Editing a minibinder against a RusA-like endonuclease

A proline stands at the start of a helix, just past a short strand, on the surface of a bacterial Holliday junction resolvase RusA-like endonuclease. This protein was the target for a minibinder of 67 residues. All structures and effects on binding described here were computed, and none has been checked by experiment.

Target sequence: MLPFEFIVEGPPVSLQTKNRARLQAWKAKVNAAATSALANGTVAITDEVTFKVTYYYEGDSPDADNIIKPMQDALVGVVYVDDDQVVETSARKRNINGAYKIKGASPVIIEGFLNGVDFLHIKVEEFQHNQELD

Starting binder sequence: QNFDFDFDFANATKEEVEEFAKKMAIAYLERTGKLAAEDDGERELAKLYKKFRKIFLKAYKKAKKAQ

Here is the predicted structure of the unmutated complex.
């Protein structure tokens, strides 16, 4: 099943929000997007994984602090069985206004781009023990 | 399967932007396998071209305003 990638319309909700209902709705939205992107009958894996998110946005740079954990948790029971399987995480922001220089974009990212709204791209990869610089 | 592009919207003509949008639509269909698998490949190309053109003309107009 890995690598697995999908998109979900933003904005994300921070782990630090005081609005717990909004946070749970966001996690449910991420869960639903991941579930919809998986083939029927896909079984959650037990391997160690890398979790990568990119927040594609227009306009002013949004706050991206503390957005990883809710999305990572939303994939438990869908992609992996336990969040302790996530041994590496990264988050980045990419402004999509104006001139674009795009490197290494998968078709999934291009689909998000074509929808014309702020979105997040989430990629789960098998952790590579031979990635050299750890 | 991945896409790389670096297009200079600020120095392009509108015609060059539209041609680039067409090239991207073709590349997308080829790399996703939809060009060969679709009964109405020409119709799908036209739909994708319109989507790419819309996004790229928006980028073009923003780049021209920034000058």
């Amino acid at each position: 099943m890995l690598p697995f990638e999908f998109i979900v319309e933003g904005p994300p909700v921070s782990l630090q929000t005081k609005n717990r209902a909004r946070l749970q709705a966001w996690k449910a939205k991420v869960n639903a997007a991941a579930t919809s992107a998986l083939a029927n009958g896909t079984v959650a894996i037990t391997d160690e994984v890398t979790f990568k998110v990119t927040y594609y946005y227009e306009g002013d740079s949004p706050d991206a602090d503390n957005i990883i954990k809710p999305m990572q948790d939303a994939l438990v029971g869908v992609v992996y069985v336990d969040d302790d399987q996530v041994v590496e995480t990264s988050a980045r922001k990419r402004n999509i206004n104006g001139a674009y220089k795009i490197k290494g974009a998968s078709p999934v990212i291009i689909e998000g781009f074509l929808n014309g709204v702020d979105f997040l791209h989430i990629k789960v990869e098998e952790f590579q023990h031979n990635q050299e610089l750890d | 399967q991945n896409f790389d592009f670096d297009f200079d919207f600020a120095n392009a003509t509108k015609e060059e932007v539209e041609e680039f949008a067409k090239k991207m639509a073709i590349a997308y269909l080829e790399r996703t396998g939809k060009l060969a698998a679709e009964d109405d490949g020409e119709r799908e190309l036209a739909k994708l071209y319109k989507k790419f053109r819309k996004i790229f003309l928006k980028a073009y107009k923003k780049a021209k305003k920034a000058q």

In the starting model, the binder's strand paired with target residues Ile102 to Ala105 through backbone hydrogen bonds. Its first helix lay against that target proline, Pro107, and its second helix reached target Ile110, Phe113 and Leu114. Each candidate was made by one edit to the template, meaning the best design up to that point.

The first candidate changed binder Asn2 to Tyr, in a loop where the asparagine rested against target Gly104 and Ala105. Predicted binding was essentially unchanged, and the template stayed. The tyrosine kept those contacts and also reached target Ser106, so touching more surface did not in itself bring a gain.

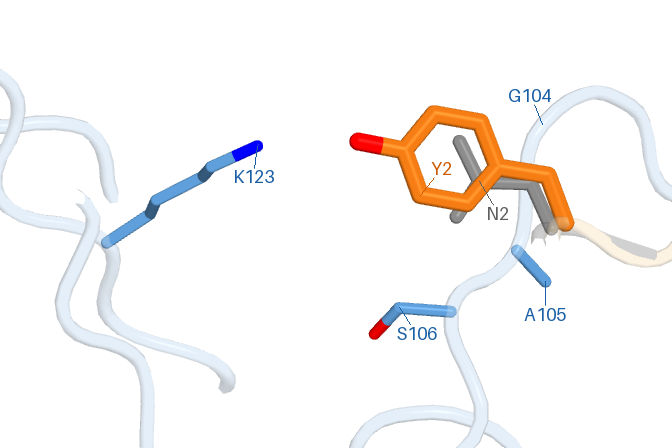
Binder Asn2 to Tyr, with the old side chain in gray, the new one in orange, and target Gly104, Ala105, Ser106 and Lys123 in blue. Only one of the repeated predictions is pictured each time, with dashes for its possible hydrogen bonds; the discussion ignores those that don't recur across predictions.

Binder Asn2 to Thr put a small, branched side chain at the same spot beside target Gly104 and Ala105. This candidate ranked about level with the template and was set aside. Threonine touched the same residues, suggesting that the contact did not depend on the asparagine's amide.

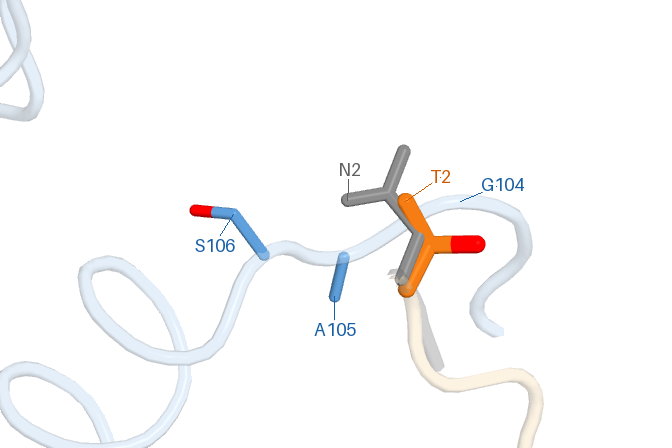
Binder Asn2 to Thr, beside target Gly104, Ala105 and Ser106.

In the binder's first helix, Tyr28 to Ile replaced a ring that lay against target Pro107 and Ile110. The edit was predicted to weaken binding and was dropped. The binder could no longer be placed on the target with confidence, leaving no new contacts to read. Aromatic rings often stack well on proline, and the shorter isoleucine probably could not supply that broad face.

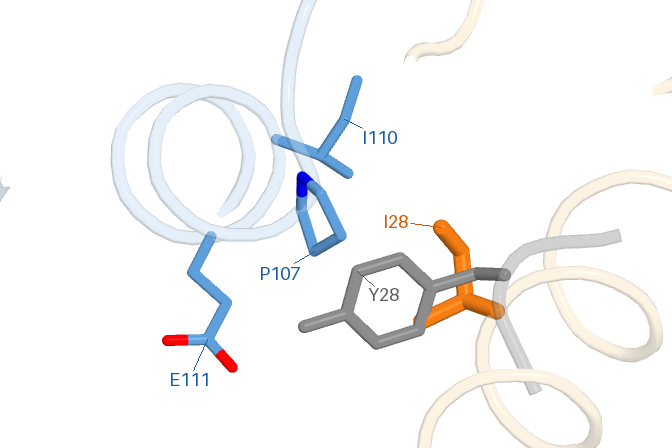
Binder Tyr28 to Ile, with target Pro107, Ile110 and Glu111.

One helical turn along, binder Thr32 to Met altered another residue touching target Pro107. The candidate ranked worse and was discarded. Its position on the target was uncertain, so any explanation is tentative, but a long, flexible methionine may have fitted poorly where the compact threonine had sat.

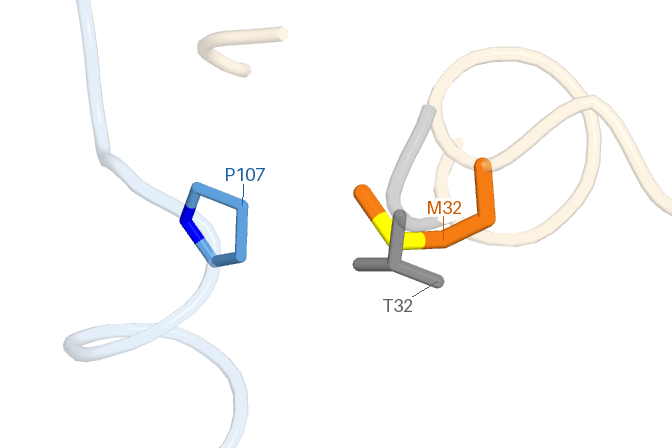
Binder Thr32 to Met, next to target Pro107.

Phe3 to Ile fell in the binder's strand. The phenylalanine's backbone hydrogen-bonded to the backbone of target Gly104 and Ala105, and the residue also leaned on target Pro107 and Ile110. Predicted binding was reduced, so Phe3 stayed. No reliable arrangement of the complex emerged. Isoleucine generally suits strands, which points to the loss of the ring's packing as the likelier cause.

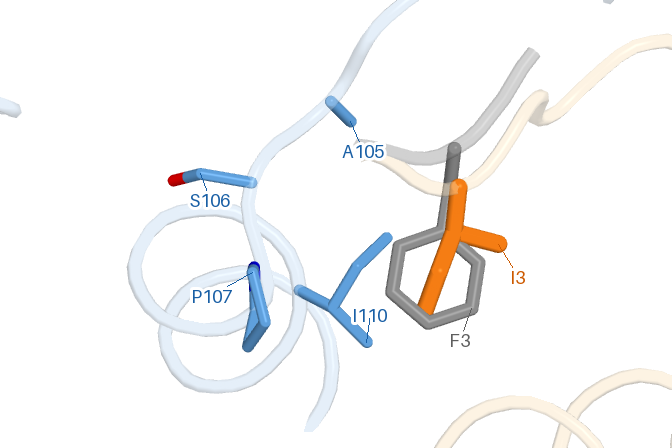
Binder Phe3 to Ile, among target Ala105, Ser106, Pro107 and Ile110.

In the binder's second helix, Lys51 to Arg exchanged one positive residue for another where the lysine touched target Leu114. This edit was predicted to strengthen binding, and the candidate became the template. Arginine kept the Leu114 contact while forming a salt bridge with target Glu111 and a hydrogen bond with target Asn115. Its longer reach and broad guanidinium group probably let it engage polar partners that lysine had missed.

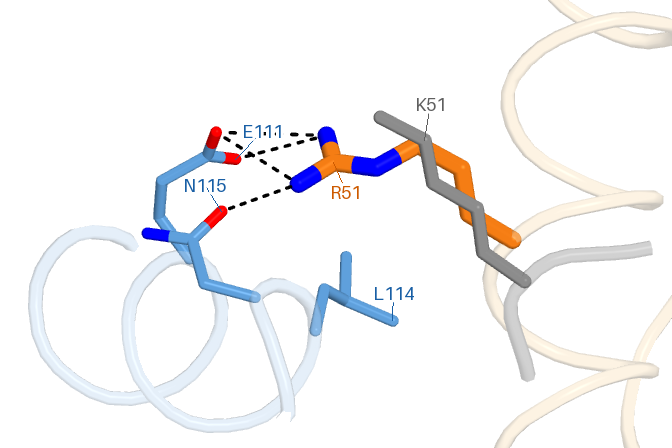
Binder Lys51 to Arg, facing target Glu111, Leu114 and Asn115.

Binder Phe5 to Tyr added a hydroxyl to a strand residue that packed against target Tyr100 and Ile102 and paired with the backbone of Ile102. The ranking hardly moved, and the edit was not adopted. Tyrosine held both the packing and the backbone bond with Ile102 but lost touch with Tyr100, and its hydroxyl found no evident partner.

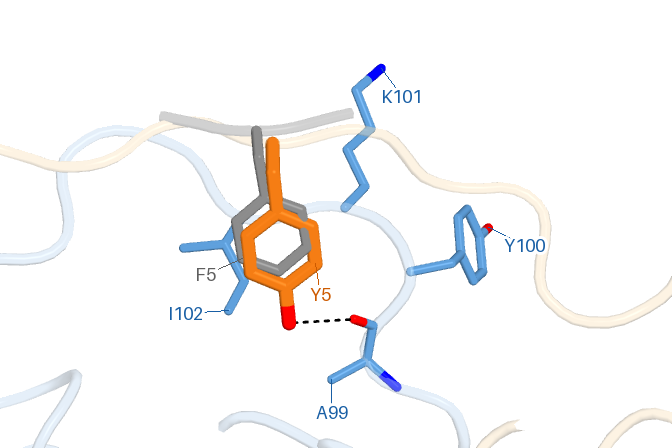
Binder Phe5 to Tyr, with target Ala99, Tyr100, Lys101 and Ile102.

Next, binder Asn2 to Met placed a flexible, nonpolar chain at the loop position touching target Gly104 and Ala105. Predicted binding stayed about the same, and the template was retained. Methionine touched target Gly104 and Ser106, apparently trading one peripheral contact for another of similar worth.

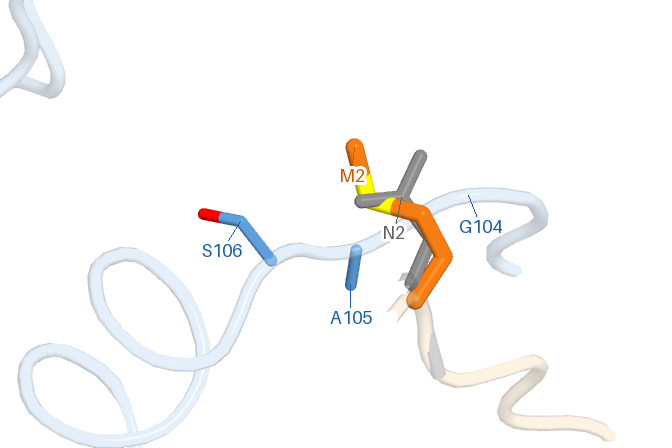
Binder Asn2 to Met, near target Gly104, Ala105 and Ser106.

Binder Ile55 to Leu moved the branch point of a side chain in the second helix. The isoleucine had touched target Phe113 at the start, but in the current template it rested on target Leu114. The candidate ranked better and took over as the template, carrying Arg51 and Leu55. Leucine packed against target Tyr100 and Phe113. Branching farther from the backbone may have fitted these rings better, and leucine's greater preference for helices could also have helped.

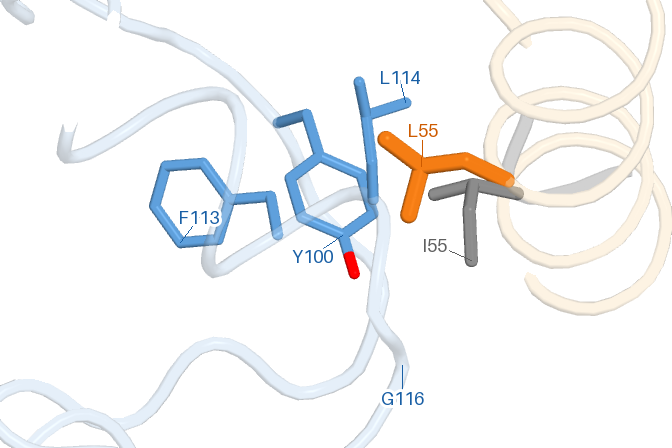
Binder Ile55 to Leu, with target Tyr100, Phe113, Leu114 and Gly116.

Binder Asn2 to Met was then made on this template, where the asparagine still lay against target Gly104 and Ala105. It made no appreciable difference to predicted binding and was left out. Methionine kept both contacts and added target Ser106, while binder Phe3 gained packing against target Ala105. Extra contact at this edge again seemed to count for little.

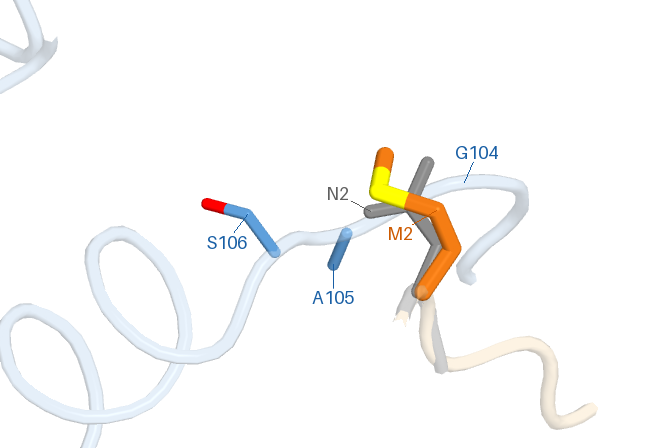
Binder Asn2 to Met, alongside target Gly104, Ala105 and Ser106.

Binder Phe5 to Tyr was also repeated, with the phenylalanine still contacting target Tyr100 and Ile102. Predicted binding was improved, and Tyr5 joined the template. The tyrosine touched both target residues and preserved the backbone bond to Ile102, while binder Leu55 lost its contact with Tyr100. The contacts alone do not explain the gain. Since the same edit had been neutral with Ile55, its value seems to have depended on Leu55, perhaps through the way these side chains shared the space around Tyr100.

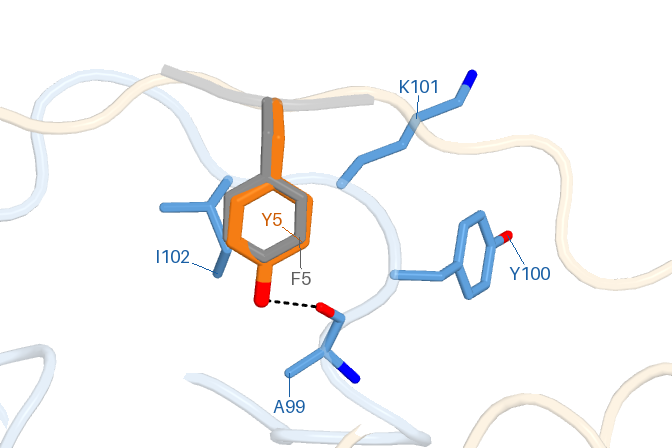
Binder Phe5 to Tyr, beside target Ala99, Tyr100, Lys101 and Ile102.

Binder Arg51 to Lys restored the original residue where arginine engaged target Glu111, Leu114 and Asn115. The reversal ranked worse, so Arg51 remained. Lysine held only the Leu114 contact, and a hydrogen bond from binder Tyr28 to target Glu111 disappeared as well. This supports the idea that arginine organized a small polar network around the glutamate, which positive charge alone did not sustain.

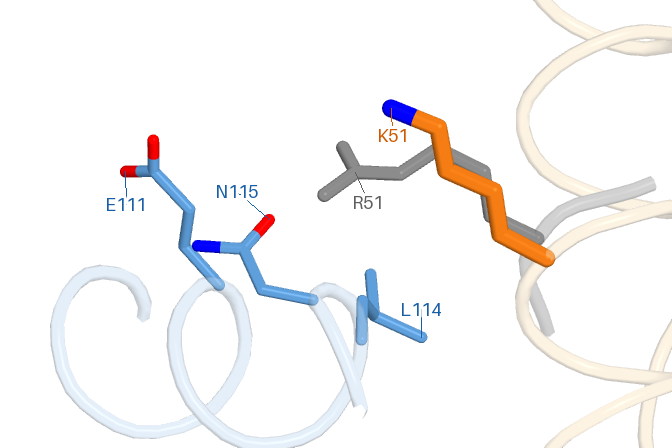
Binder Arg51 to Lys, with target Glu111, Leu114 and Asn115.

At the neighboring binder position, Phe52 to Ile replaced a ring seated on target Ile110 and Leu114. Predicted binding was reduced, and the edit was rejected. Isoleucine touched the same residues, but the binder shifted. The backbone bond with target Gly104 passed from binder Phe3 to Tyr5, and binder Asp4 replaced Asn2 against target Gly104 and Ala105. The smaller side chain may have let the binder settle differently, disturbing the strand pairing.

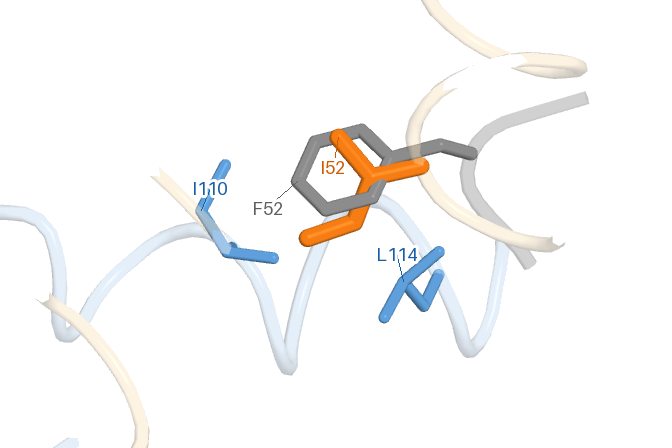
Binder Phe52 to Ile, against target Ile110 and Leu114.

Binder Phe52 to Trp enlarged the ring that met target Ile110 and Leu114. The candidate ranked worse, leaving Phe52 in place. Tryptophan had the same partners, so the contacts offer no explanation. With both a smaller and a larger residue disfavored, the space was probably best matched to phenylalanine's size and shape.

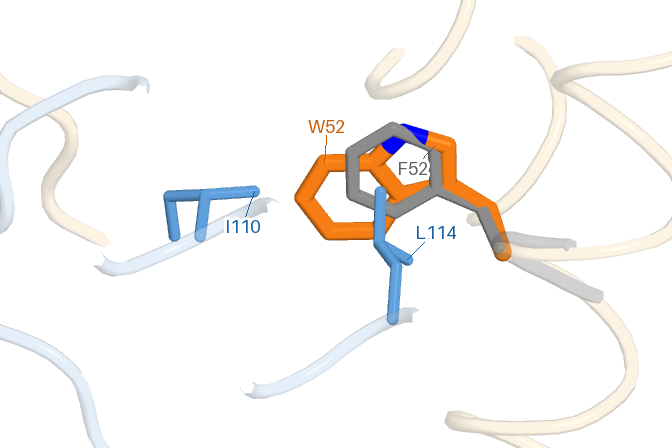
Binder Phe52 to Trp, against target Ile110 and Leu114.

Binder Lys54 to Arg changed a second-helix residue that had no consistent contact with the target. Predicted binding was effectively unaltered, and the lysine was kept. Arginine found no lasting partner either, presumably because the position lay too far from the target surface.

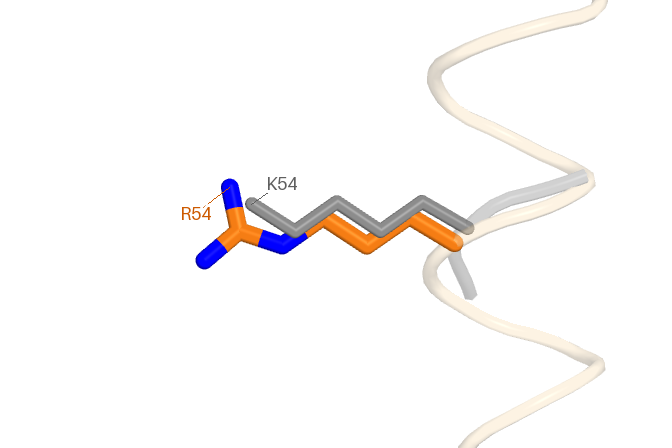
Binder Lys54 to Arg, with no target residue near enough to be drawn.

Farther along that helix came binder Ala59 to Met. The alanine had touched target Gly98 and Tyr100 in the starting design but made no persistent contact in the template. The edit was predicted to weaken binding greatly and was discarded. Methionine only grazed Tyr100, and the binder moved. Binder Phe3 lost its backbone bond with target Gly104, binder Asn2 went over to target Pro3, and binder Asp4 took its place against Gly104 and Ala105. There was probably too little room for a long side chain here.

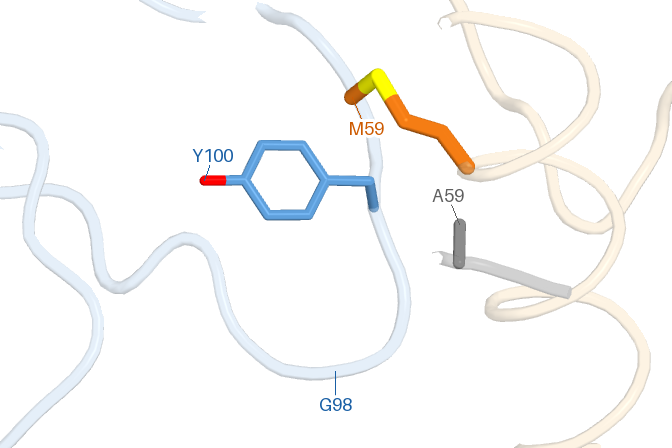
Binder Ala59 to Met, near target Gly98 and Tyr100.

Binder Lys34 to Arg altered a loop residue with no regular partner on the target. The candidate ranked about the same and was not carried forward. The arginine also stayed clear of the interface, which likely accounts for the lack of effect.

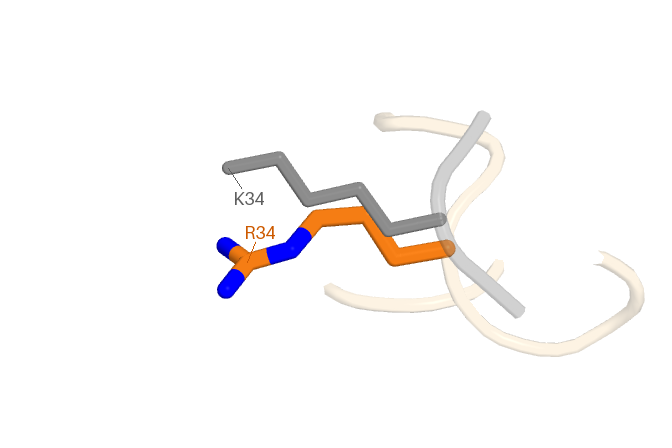
Binder Lys34 to Arg, with no target residue close enough to appear.

The best design overall combined Lys51 to Arg, Ile55 to Leu and Phe5 to Tyr. It ranked far better than the starting design, and its interface was predicted with confidence.

Final binder sequence: QNFDYDFDFANATKEEVEEFAKKMAIAYLERTGKLAAEDDGERELAKLYKRFRKLFLKAYKKAKKAQ

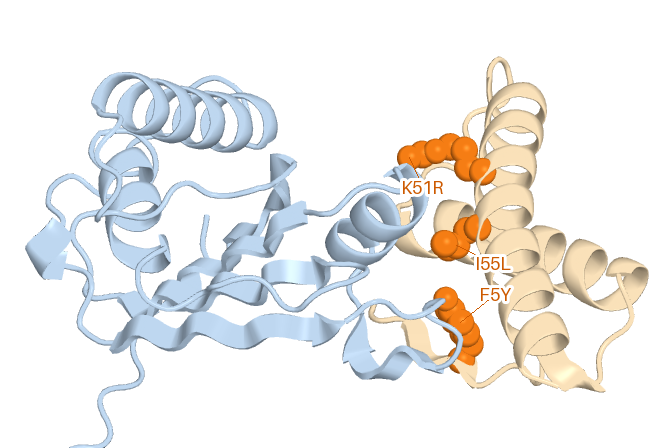
The whole final complex, with the target in pale blue, the binder in pale orange and the side chains that differ from the start as orange spheres.

For this target, the predictions favored a binder strand paired with the backbone of target Ile102, Gly104 and Ala105, with aromatic side chains covering the nearby surface. Binder Phe3 and Tyr28 supplied rings against target Pro107 and Ile110, with the compact Thr32 beside them. At binder position 5, against target Tyr100 and Ile102, tyrosine was preferred once Leu55 was present. On the binder's second helix, the favored residues were phenylalanine at 52 for target Ile110 and Leu114, leucine at 55 for target Phe113 and Leu114, and arginine at 51 to reach target Glu111 and Asn115. A salt bridge from binder Lys58 to target Glu58 appeared in both the starting and final models, though no edit tested it.

The predictions disfavored replacing the rings at binder positions 3, 28 or 52 with isoleucine, enlarging Phe52 to tryptophan, and putting methionine in place of the small Thr32 or, above all, Ala59. Edits at binder position 2 made little difference, and exchanging lysine for arginine improved predicted binding only where the target offered polar partners within reach.